Shaping a minibinder for UDP-3-O-acyl-N-acetylglucosamine deacetylase

The binder covers a patch of strands and loops on UDP-3-O-acyl-N-acetylglucosamine deacetylase from Bdellovibrionota, where hydrophobic side chains lie among charged ones. The sequence shown may be just one domain of the enzyme.

Target: MIFQRTLRRAVTVNGVGLHSGKDIRMVIRPARPGKGIVFLRTDVEGCPEIKANYSNVVSTQLATTLACGKITISTVEHVLAALNALGVDNALIEVGGPEVPILDGSAAGYCEAIFEVGLESQLKSKSFLALRKRVECRLDDKWAIAEPASRFEIHASIKWEHPAIGYQEFRYIDGRTKFAEVAGARTFGFMKDVERMKSMGLARGGSLSNAVVLDDQLVLNPEGLRFQDEFVRHKVLDAIGDFKLSGYSMLGSFRLHRAGHDLHVQLVSEILKDRSNYEIIDTTFTREREFVRPQLSPMARPKLAASY

Starting binder, a helical chain of 63 residues: MSEEELKEILEDSLDDPEIVFITLYLAKRYNGFDAKDVFDIIGEEELKEHFSEEEIEILKEEF

Backbone model:
């Protein structure tokens, strides 16, 4: 009944690598039913496919990094957030470098690229992961909690001793909250951390065009914030991306306090390592008869654009 | 899931057949709701505004 989806055609996304500062060509391609989300480094001869799965995460420092053997792909969280939220089950992502392009530091550019080409339903049922138990991860005063729920929900909270941030919280409730409410929330960092990273040869592509940058008191971006609570909205965006590493659309309530990539990936790992924590729901209903499938509407693209 | 919670999810999500179908699966599996309960809760006329007759027949047959 609910079918897997892929892109109608390939779309090219060009941008700068956050750490390398180099121009990266990325192509998001349709993929066969059951393929999942897979990365391929086109700059590496004979590169293996790198599945977007929590078991392939090798680093959560500053960004989510996947590997297959010695070959890595970094900064996957924002494109994964767009793919997760827009309901793309299968895609091949070709990247001409070691990292996904940062774009404006949000998921908005990836959403626009996907809407440009639209989605196509595939003749295979979609499966969901439904939580059956509470699962909890803690690291000092940071925590991530998953609980059974009838839909995908994130309740995120953050706190910084910074006048522009303070305490912020945001509820993302699938069906009620549109992904567009978080898709444009940019990544953020503090100027002294950015300076430290640049002195180490990192963040070479980092600029005010792809991150919200703060000093001790102010947002340094001349355009200001896109949302008053842009910081917690970006945390929700990152969680949506990292939770795609489960390999499923998840059904559950996720409460996140000061969580980052490390706790997101740890939580997914803790859920999936114990089969009693979840149930896989296959949306193949028990129809014994060949049914007339719903006609795939050319209008699905406009409805998708209005829904995200 | 309570009847009130089911109504809330359906009212939020009528534009998204994926959410509707998976919600009904969970409601049936864990709470014993059926297609009649759905039509009593949200109203068949409201469903017809967002779903085709074929989709509504699938709901009636599967849930």
């Amino acid at each position: 009944m609910i079918f897997q989806r892929t892109l109608r055609r390939a779309v090219t996304v060009n941008g700068v690598g956050l750490h390398s500062g180099k121009d990266i060509r990325m192509v998001i391609r349709p993929a066969r039913p059951g393929k999942g989300i897979v990365f391929l480094r086109t700059d590496v001869e004979g590169c293996p496919e790198i599945k977007a799965n929590y078991s392939n995460v090798v680093s959560t420092q500053l960004a989510t990094t996947l590997a297959c053997g010695k070959i890595t792909i970094s900064t996957v969280e924002h494109v994964l957030a767009a793919l997760n939220a827009l309901g793309v089950d299968n895609a091949l992502i070709e990247v001409g470098g070691p990292e996904v392009p940062i774009l404006d530091g949000s998921a908005a550019g990836y959403c626009e690229a996907i809407f440009e080409v639209g989605l196509e339903s595939q003749l295979k049922s979609k499966s969901f992961l439904a939580l059956r138990k509470r699962v909890e991860c803690r690291l000092d005063d940071k925590w991530a909690i998953a609980e059974p729920a009838s839909r995908f929900e994130i309740h995120a909270s953050i706190k910084w001793e910074h006048p522009a941030i303070g305490y912020q919280e945001f509820r993302y409730i699938d069906g009620r909250t549109k992904f567009a409410e978080v898709a444009g929330a940019r990544t953020f960092g503090f100027m002294k951390d950015v300076e430290r990273m640049k002195s180490m040869g990192l963040a070479r592509g980092g600029s005010l065009s792809n991150a919200v940058v703060l000093d001790d008191q102010l947002v340094l971006n001349p355009e200001g914030l896109r949302f008053q609570d842009e910081f917690v909205r970006h945390k929700v965006l990152d969680a949506i991306g990292d939770f795609k590493l489960s390999g499923y659309s998840m059904l559950g309530s996720f409460r996140l306090h000061r969580a980052g990539h490390d706790l997101h990936v740890q939580l997914v790992s803790e859920i999936l390592k114990d089969r009693s924590n979840y149930e896989i729901i296959d949306t193949t209903f028990t129809r014994e008869r060949e049914f007339v499938r719903p006609q795939l509407s050319p209008m699905a693209r406009p409805k998708l654009a209005a829904s995200y | 899931m309570s009847e009130e919670e089911l109504k809330e999810i359906l009212e939020d999500s009528l534009d998204d057949p994926e959410i509707v179908f998976i919600t009904l699966y969970l409601a049936k599996r864990y709470n014993g709701f059926d297609a009649k309960d759905v039509f009593d809760i949200i109203g068949e006329e409201e469903l017809k505004e967002h779903f085709s007759e074929e989709e509504i027949e699938i709901l009636k047959e599967e849930f």

All structures and outcomes here come from computational predictions of the interface, and none is measured. Each trial alters the working design, meaning the best binder so far, and is compared with it.

Is the binder predicted to be weaker or stronger with L26Y? Neither. In the binder's second helix, L26 rests against target S150. The larger tyrosine also reaches target A130 and A149 and hydrogen-bonds to R132. However, the binder shifts, and its E18 and F21 give up some packing, which may cancel the gain. L26 stays.

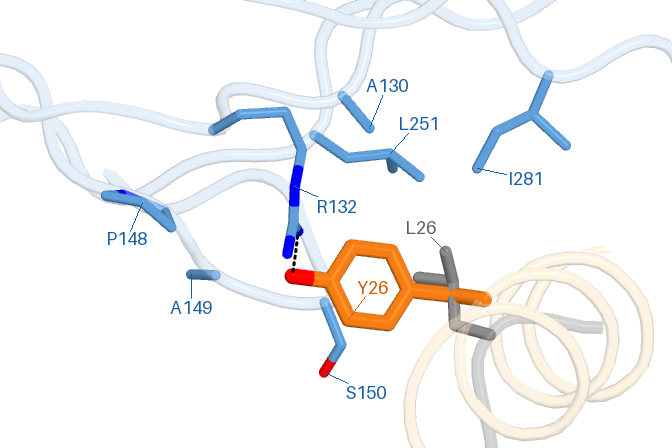
L26Y near target A130, R132, A149 and S150, with the old side chain in gray, the new one in orange and target residues in blue. Throughout, dashed lines are the polar contacts of just the one model drawn; the description keeps to bonds found in a majority of the models.

Does predicted binding rise after E18D and I19R together? Yes, it rises. Both sit early in the second helix. The shorter D18 keeps contact with target I2, leaves F128 and trades a salt bridge with K126 for one with R5. Where I19 only touched target D174, R19 forms a salt bridge with it and reaches G175. The binder also settles differently. Better charge pairing is a plausible cause, though neither substitution can take the credit alone. Both enter the working design.

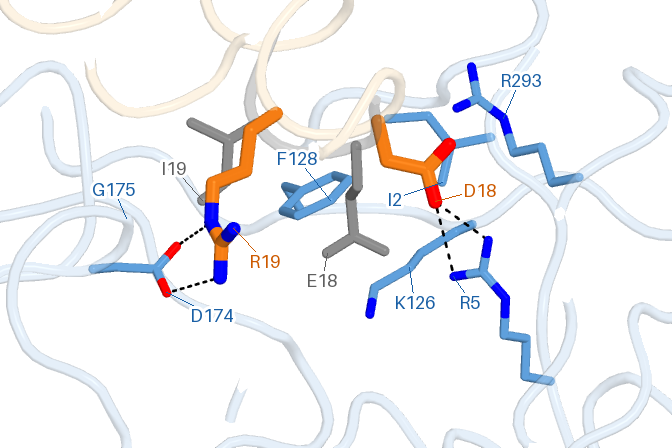
E18D and I19R with target I2, R5, K126, D174 and G175.

Do D18T and L26K disrupt the binder's predicted association with the target? Yes, severely. The variant cannot be placed reliably, so its contacts are unknown. Threonine lacks the charge that pairs D18 with target R5, and lysine brings a charge to where leucine meets target S150 and hydrophobic L251. Either could be responsible, and both are discarded.

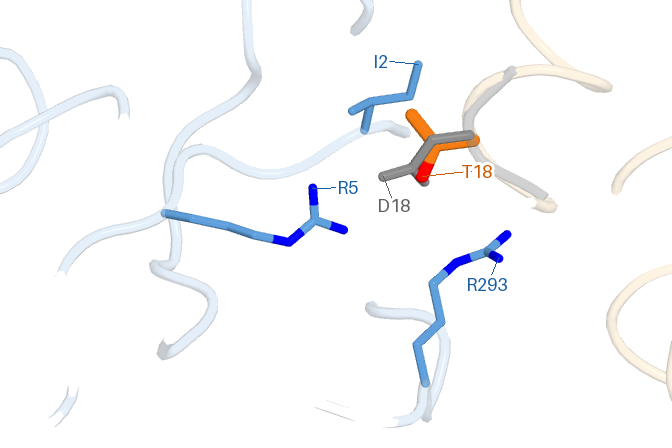
D18T near target I2, R5 and R293, with the variant laid onto the earlier design's pose.

Are I22V and R29G likely to make the binder stickier? No, it is predicted to be far less sticky. Like isoleucine, V22 lies against target F128 and L251, and it adds I2 as the binder shifts. G29, however, has no side chain to replace the arginine's salt bridge with target E279, and glycine tends to destabilize helices. That makes R29G the likelier culprit, although the two are not tested apart. Neither is kept.

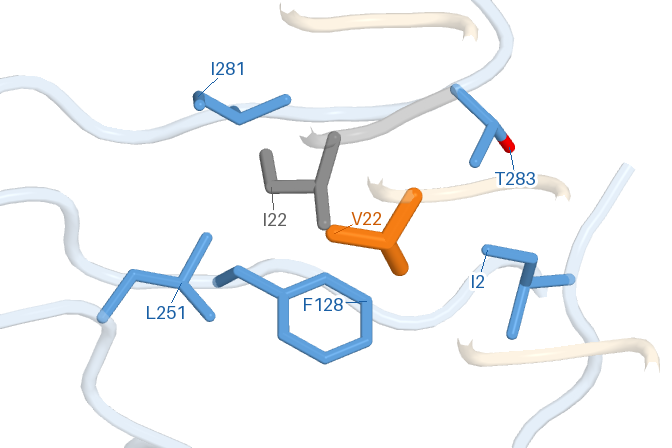
I22V with target I2, F128, L251 and I281.

How would affinity compare in a version that differs only by D16L and R19I? It is predicted to be much lower, and no dependable binding arrangement emerges. D16 sits in a binder loop without a lasting target contact, while R19I removes the salt bridge to target D174. The starting binder docks with I19, so that loss may not be the whole explanation, and leucine could also disturb the loop. The working design is unchanged.

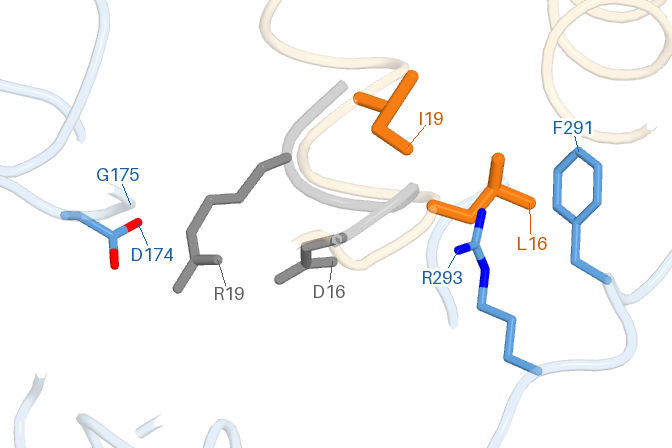
R19I and D16L near target D174, G175, F291 and R293, with the variant laid onto the earlier design's pose.

Is predicted binding weaker or stronger with L26Y, now that D18 and R19 are present? Stronger. Leucine touches target S150 and L251, whereas tyrosine lies against A149 and S150, and the binder's Y30 gains packing against target E279. This time the binder stays in place. The ring may suit the position that the binder has taken since its first trial with tyrosine, so a substitution's value can depend on its background. Y26 is carried forward.

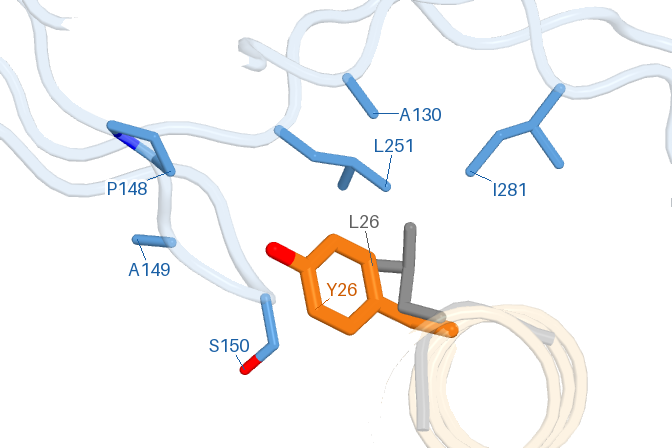
L26Y with target A130, A149, S150 and L251.

Does computed binding rise after I56L? No, it stays about flat. Position 56 is in the binder's fifth helix, and neither side chain holds a contact with the target. Elsewhere, binder E8 and E61 pick up packing against target R176 and R287, with no clear benefit. A swap between similar residues away from the interface appears to matter little, and I56 remains.

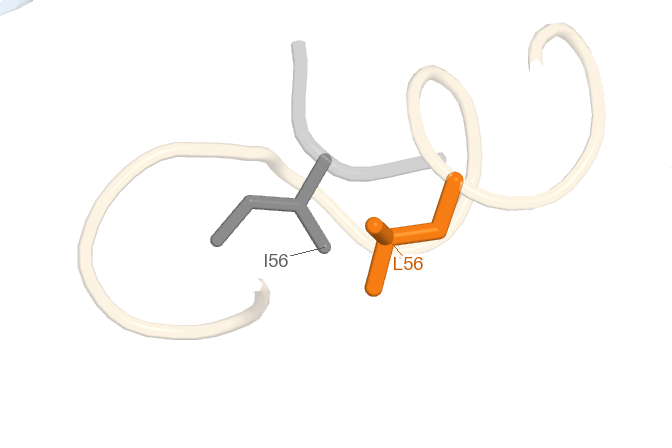
I56L, with no target residue close enough to be drawn.

Does D18R disrupt the modelled association? Yes, badly, leaving the binder without a credible placement. D18 touches target I2 and pairs with R5. Arginine reverses that charge, probably turning attraction into repulsion, and needs much more room. D18 is retained.

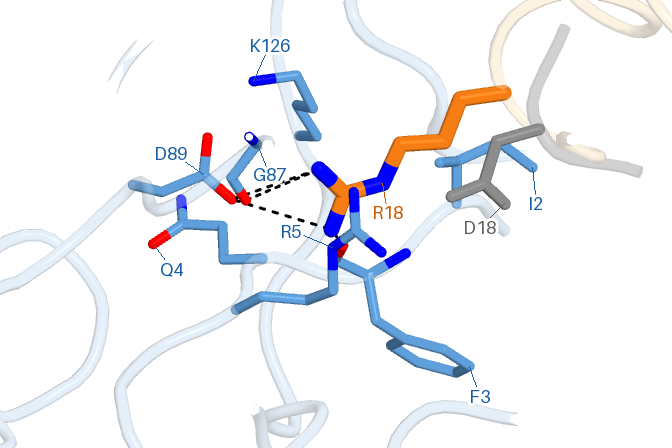
D18R with target I2, R5, D89 and K126.

Is I9D likely to make the binder stickier? No, the prediction is far less sticky, with no trustworthy docking. I9, in the first helix, leans on target R151. An acid might seem a natural partner for arginine, but binder D12 already pairs with it. Isoleucine's hydrophobic bulk may be what matters here, against the arginine's long stem or within the binder's own fold. I9 stays.

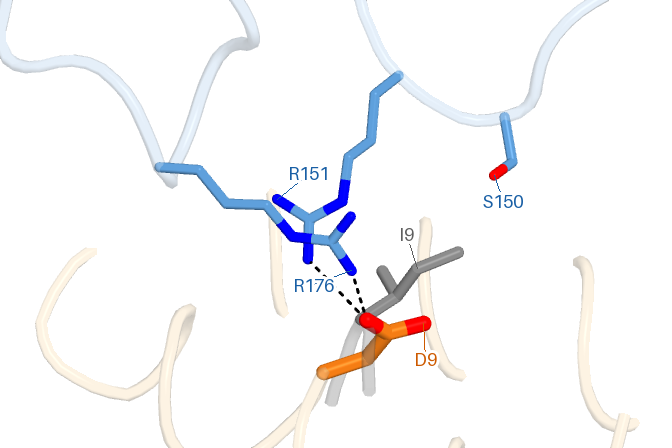
I9D with target S150, R151 and R176.

What happens to affinity if the only difference is R19Y? It is predicted to be much lower, and the binder's location becomes uncertain. R19 lies along target D174 and G175, pairing with the aspartate. Tyrosine cannot form that salt bridge, and its rigid ring may fit this loop less well than either arginine or the original isoleucine. R19 is kept.

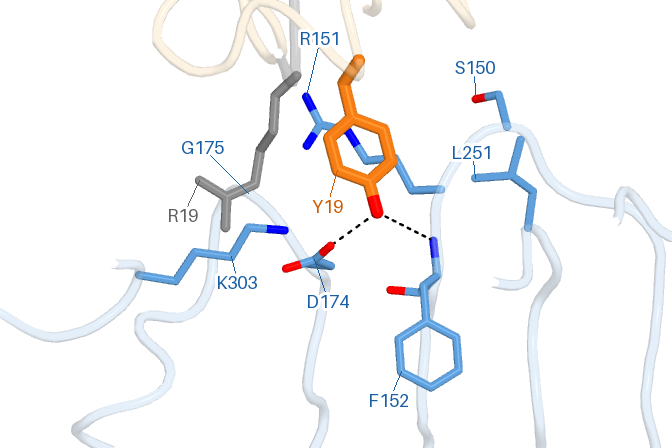
R19Y with target R151, F152, D174 and G175.

Is the binder expected to be weaker or stronger with D12W? Far weaker, with no convincing bound arrangement. From the first helix, D12 forms salt bridges with target R151 and R176. Tryptophan can stack against arginine, but here the loss of charge and the added bulk probably outweigh any such benefit. The substitution is dropped.

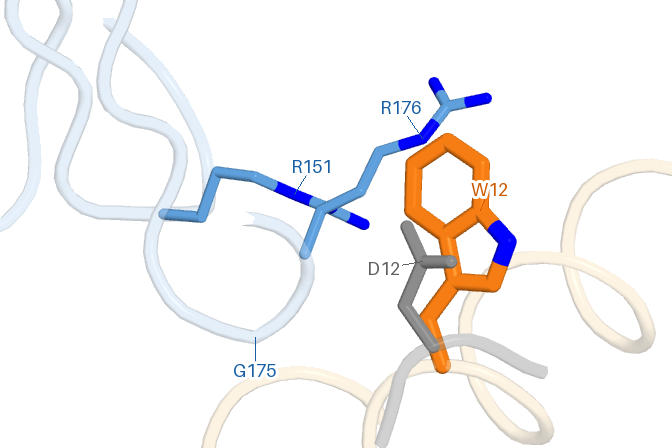
D12W with target R151, G175 and R176.

Does predicted binding rise after F21L? Yes, it rises. Both side chains, in the second helix, rest on target I2, and further along that helix R29 gains a hydrogen bond to the backbone of target I280. The smaller leucine may let the helix seat better, though the local contacts alone do not explain the gain. L21 joins the working design.

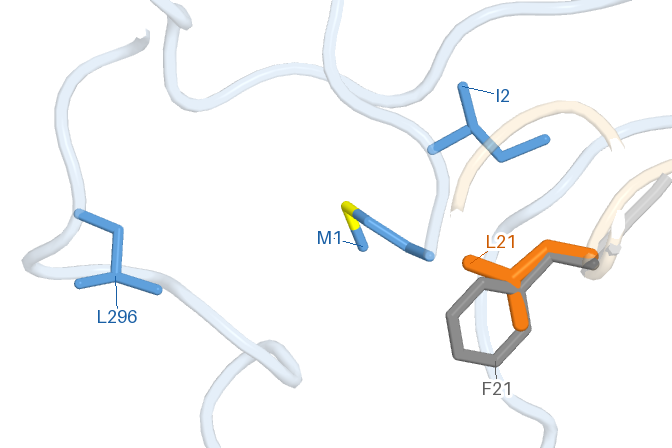
F21L with target M1, I2 and L296.

Do I9Y and L21A disrupt the predicted association? Yes, severely, and the variant has no reliable position on the target. Tyrosine puts a large ring where I9 meets target R151, while alanine trims away most of the side chain touching target I2. Crowding at one site and a gap at the other could both contribute, but this trial cannot separate them. Neither is adopted.

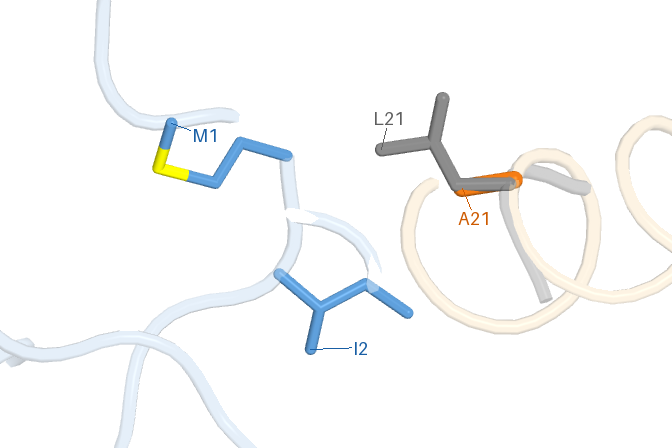
L21A with target M1 and I2.

Is D18S likely to make the binder stickier? No, it is predicted to be less sticky. Serine only grazes target I2 and loses the aspartate's salt bridge with R5. The setback is milder than with arginine, which fits the idea that removing this negative charge costs less than reversing it. D18 stays.

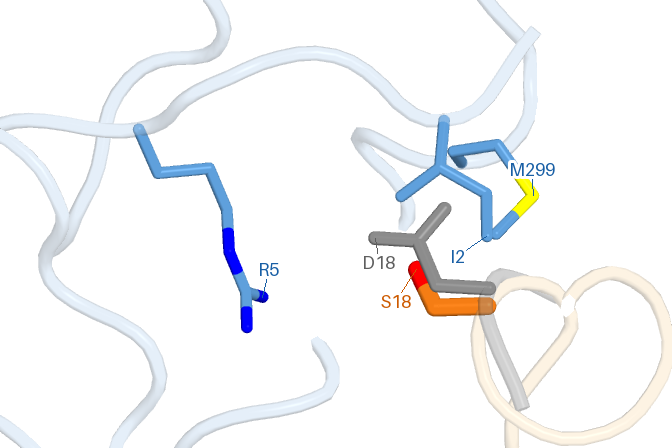
D18S with target I2, R5 and M299.

How would a version differing only by T23V and E62M compare? Its predicted affinity is lower. Position 23, in the second helix, has no persistent target contact either way. In the fifth helix, E62 touches target F285 and hydrogen-bonds to T286, including its backbone, while methionine touches both without those bonds. Binder D15 also loses its salt bridge to target K178, and binder Y25 lets go of target T283. New packing elsewhere apparently fails to repay the lost polar contacts, although T23V may share the blame. Both are set aside.

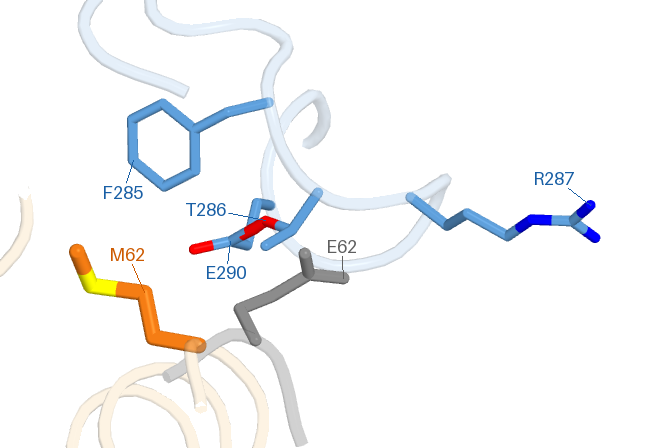
E62M with target F285, T286, R287 and E290.

Is modelled binding weaker or stronger with L21A alone? Weaker. Alanine still touches target I2, but the binder shifts, and its P17, Y25 and I58 lose packing against target R293, I281 and F285, respectively. Leucine may act as a spacer that keeps the rest aligned. The drop is smaller than when I9Y accompanies it, suggesting that the tyrosine does harm too. L21 is retained.

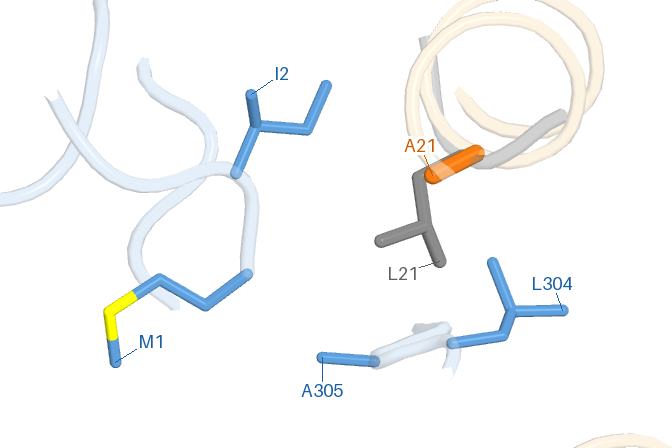
L21A with target M1, I2, L304 and A305.

Does predicted binding rise after D18R, now that L21 is present? No, it falls sharply. This time the binder can be placed: R18 touches target I2 and R5 and hydrogen-bonds to the backbone of F3. But the aspartate's salt bridge is gone, and the new positive charge sits close to target R5 and K126, which supports repulsion as the cause. Binder P17 and R29 also lose their contacts with target R293 and I280. D18 stays.

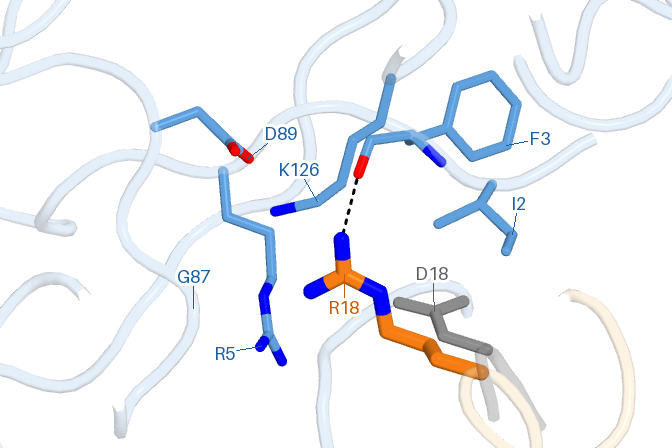
D18R with target I2, F3, R5 and K126.

Which design is best overall? It is the one carrying E18D, I19R, F21L and L26Y, which is predicted to bind far better than the starting binder and has a confidently modelled interface.

Final binder: MSEEELKEILEDSLDDPDRVLITLYYAKRYNGFDAKDVFDIIGEEELKEHFSEEEIEILKEEF

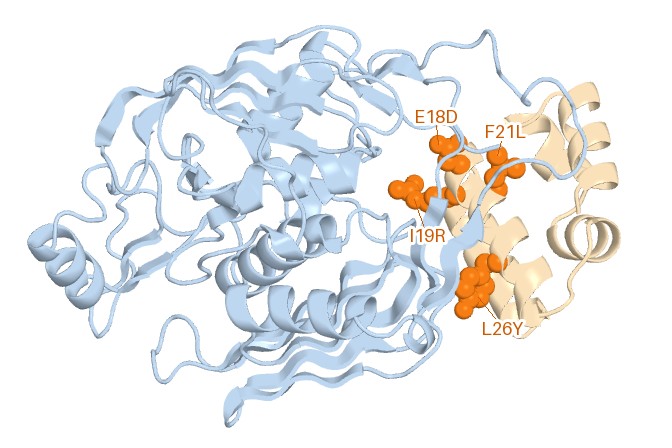
The whole final complex, with the target in pale blue, the binder in pale orange and the side chains that differ from the start as orange spheres.

What does this target want from a binder? The predictions favor a second helix with well-fitted hydrophobic side chains in its middle. Leucine at binder position 21 does better against target I2 than phenylalanine or alanine, while I22 covers target F128 and L251, and Y25 covers I281 and F285. Tyrosine at 26 helps once D18 and R19 are present, and in the final model it meets target A130, A149 and S150 and hydrogen-bonds to R132.

Around that center, the predictions favor complementary charges: binder D12 facing target R151 and R176, D18 facing R5, R19 facing D174, and R29 facing E279. They also favor keeping isoleucine at 9 against target R151 and a hydrogen-bonding glutamate at 62 beside target T286, though the evidence for 29 and 62 comes only from paired substitutions. The changes they argue against are a positive charge or serine at 18, aromatic rings at 12 or 19, aspartate at 9, and alanine at 21.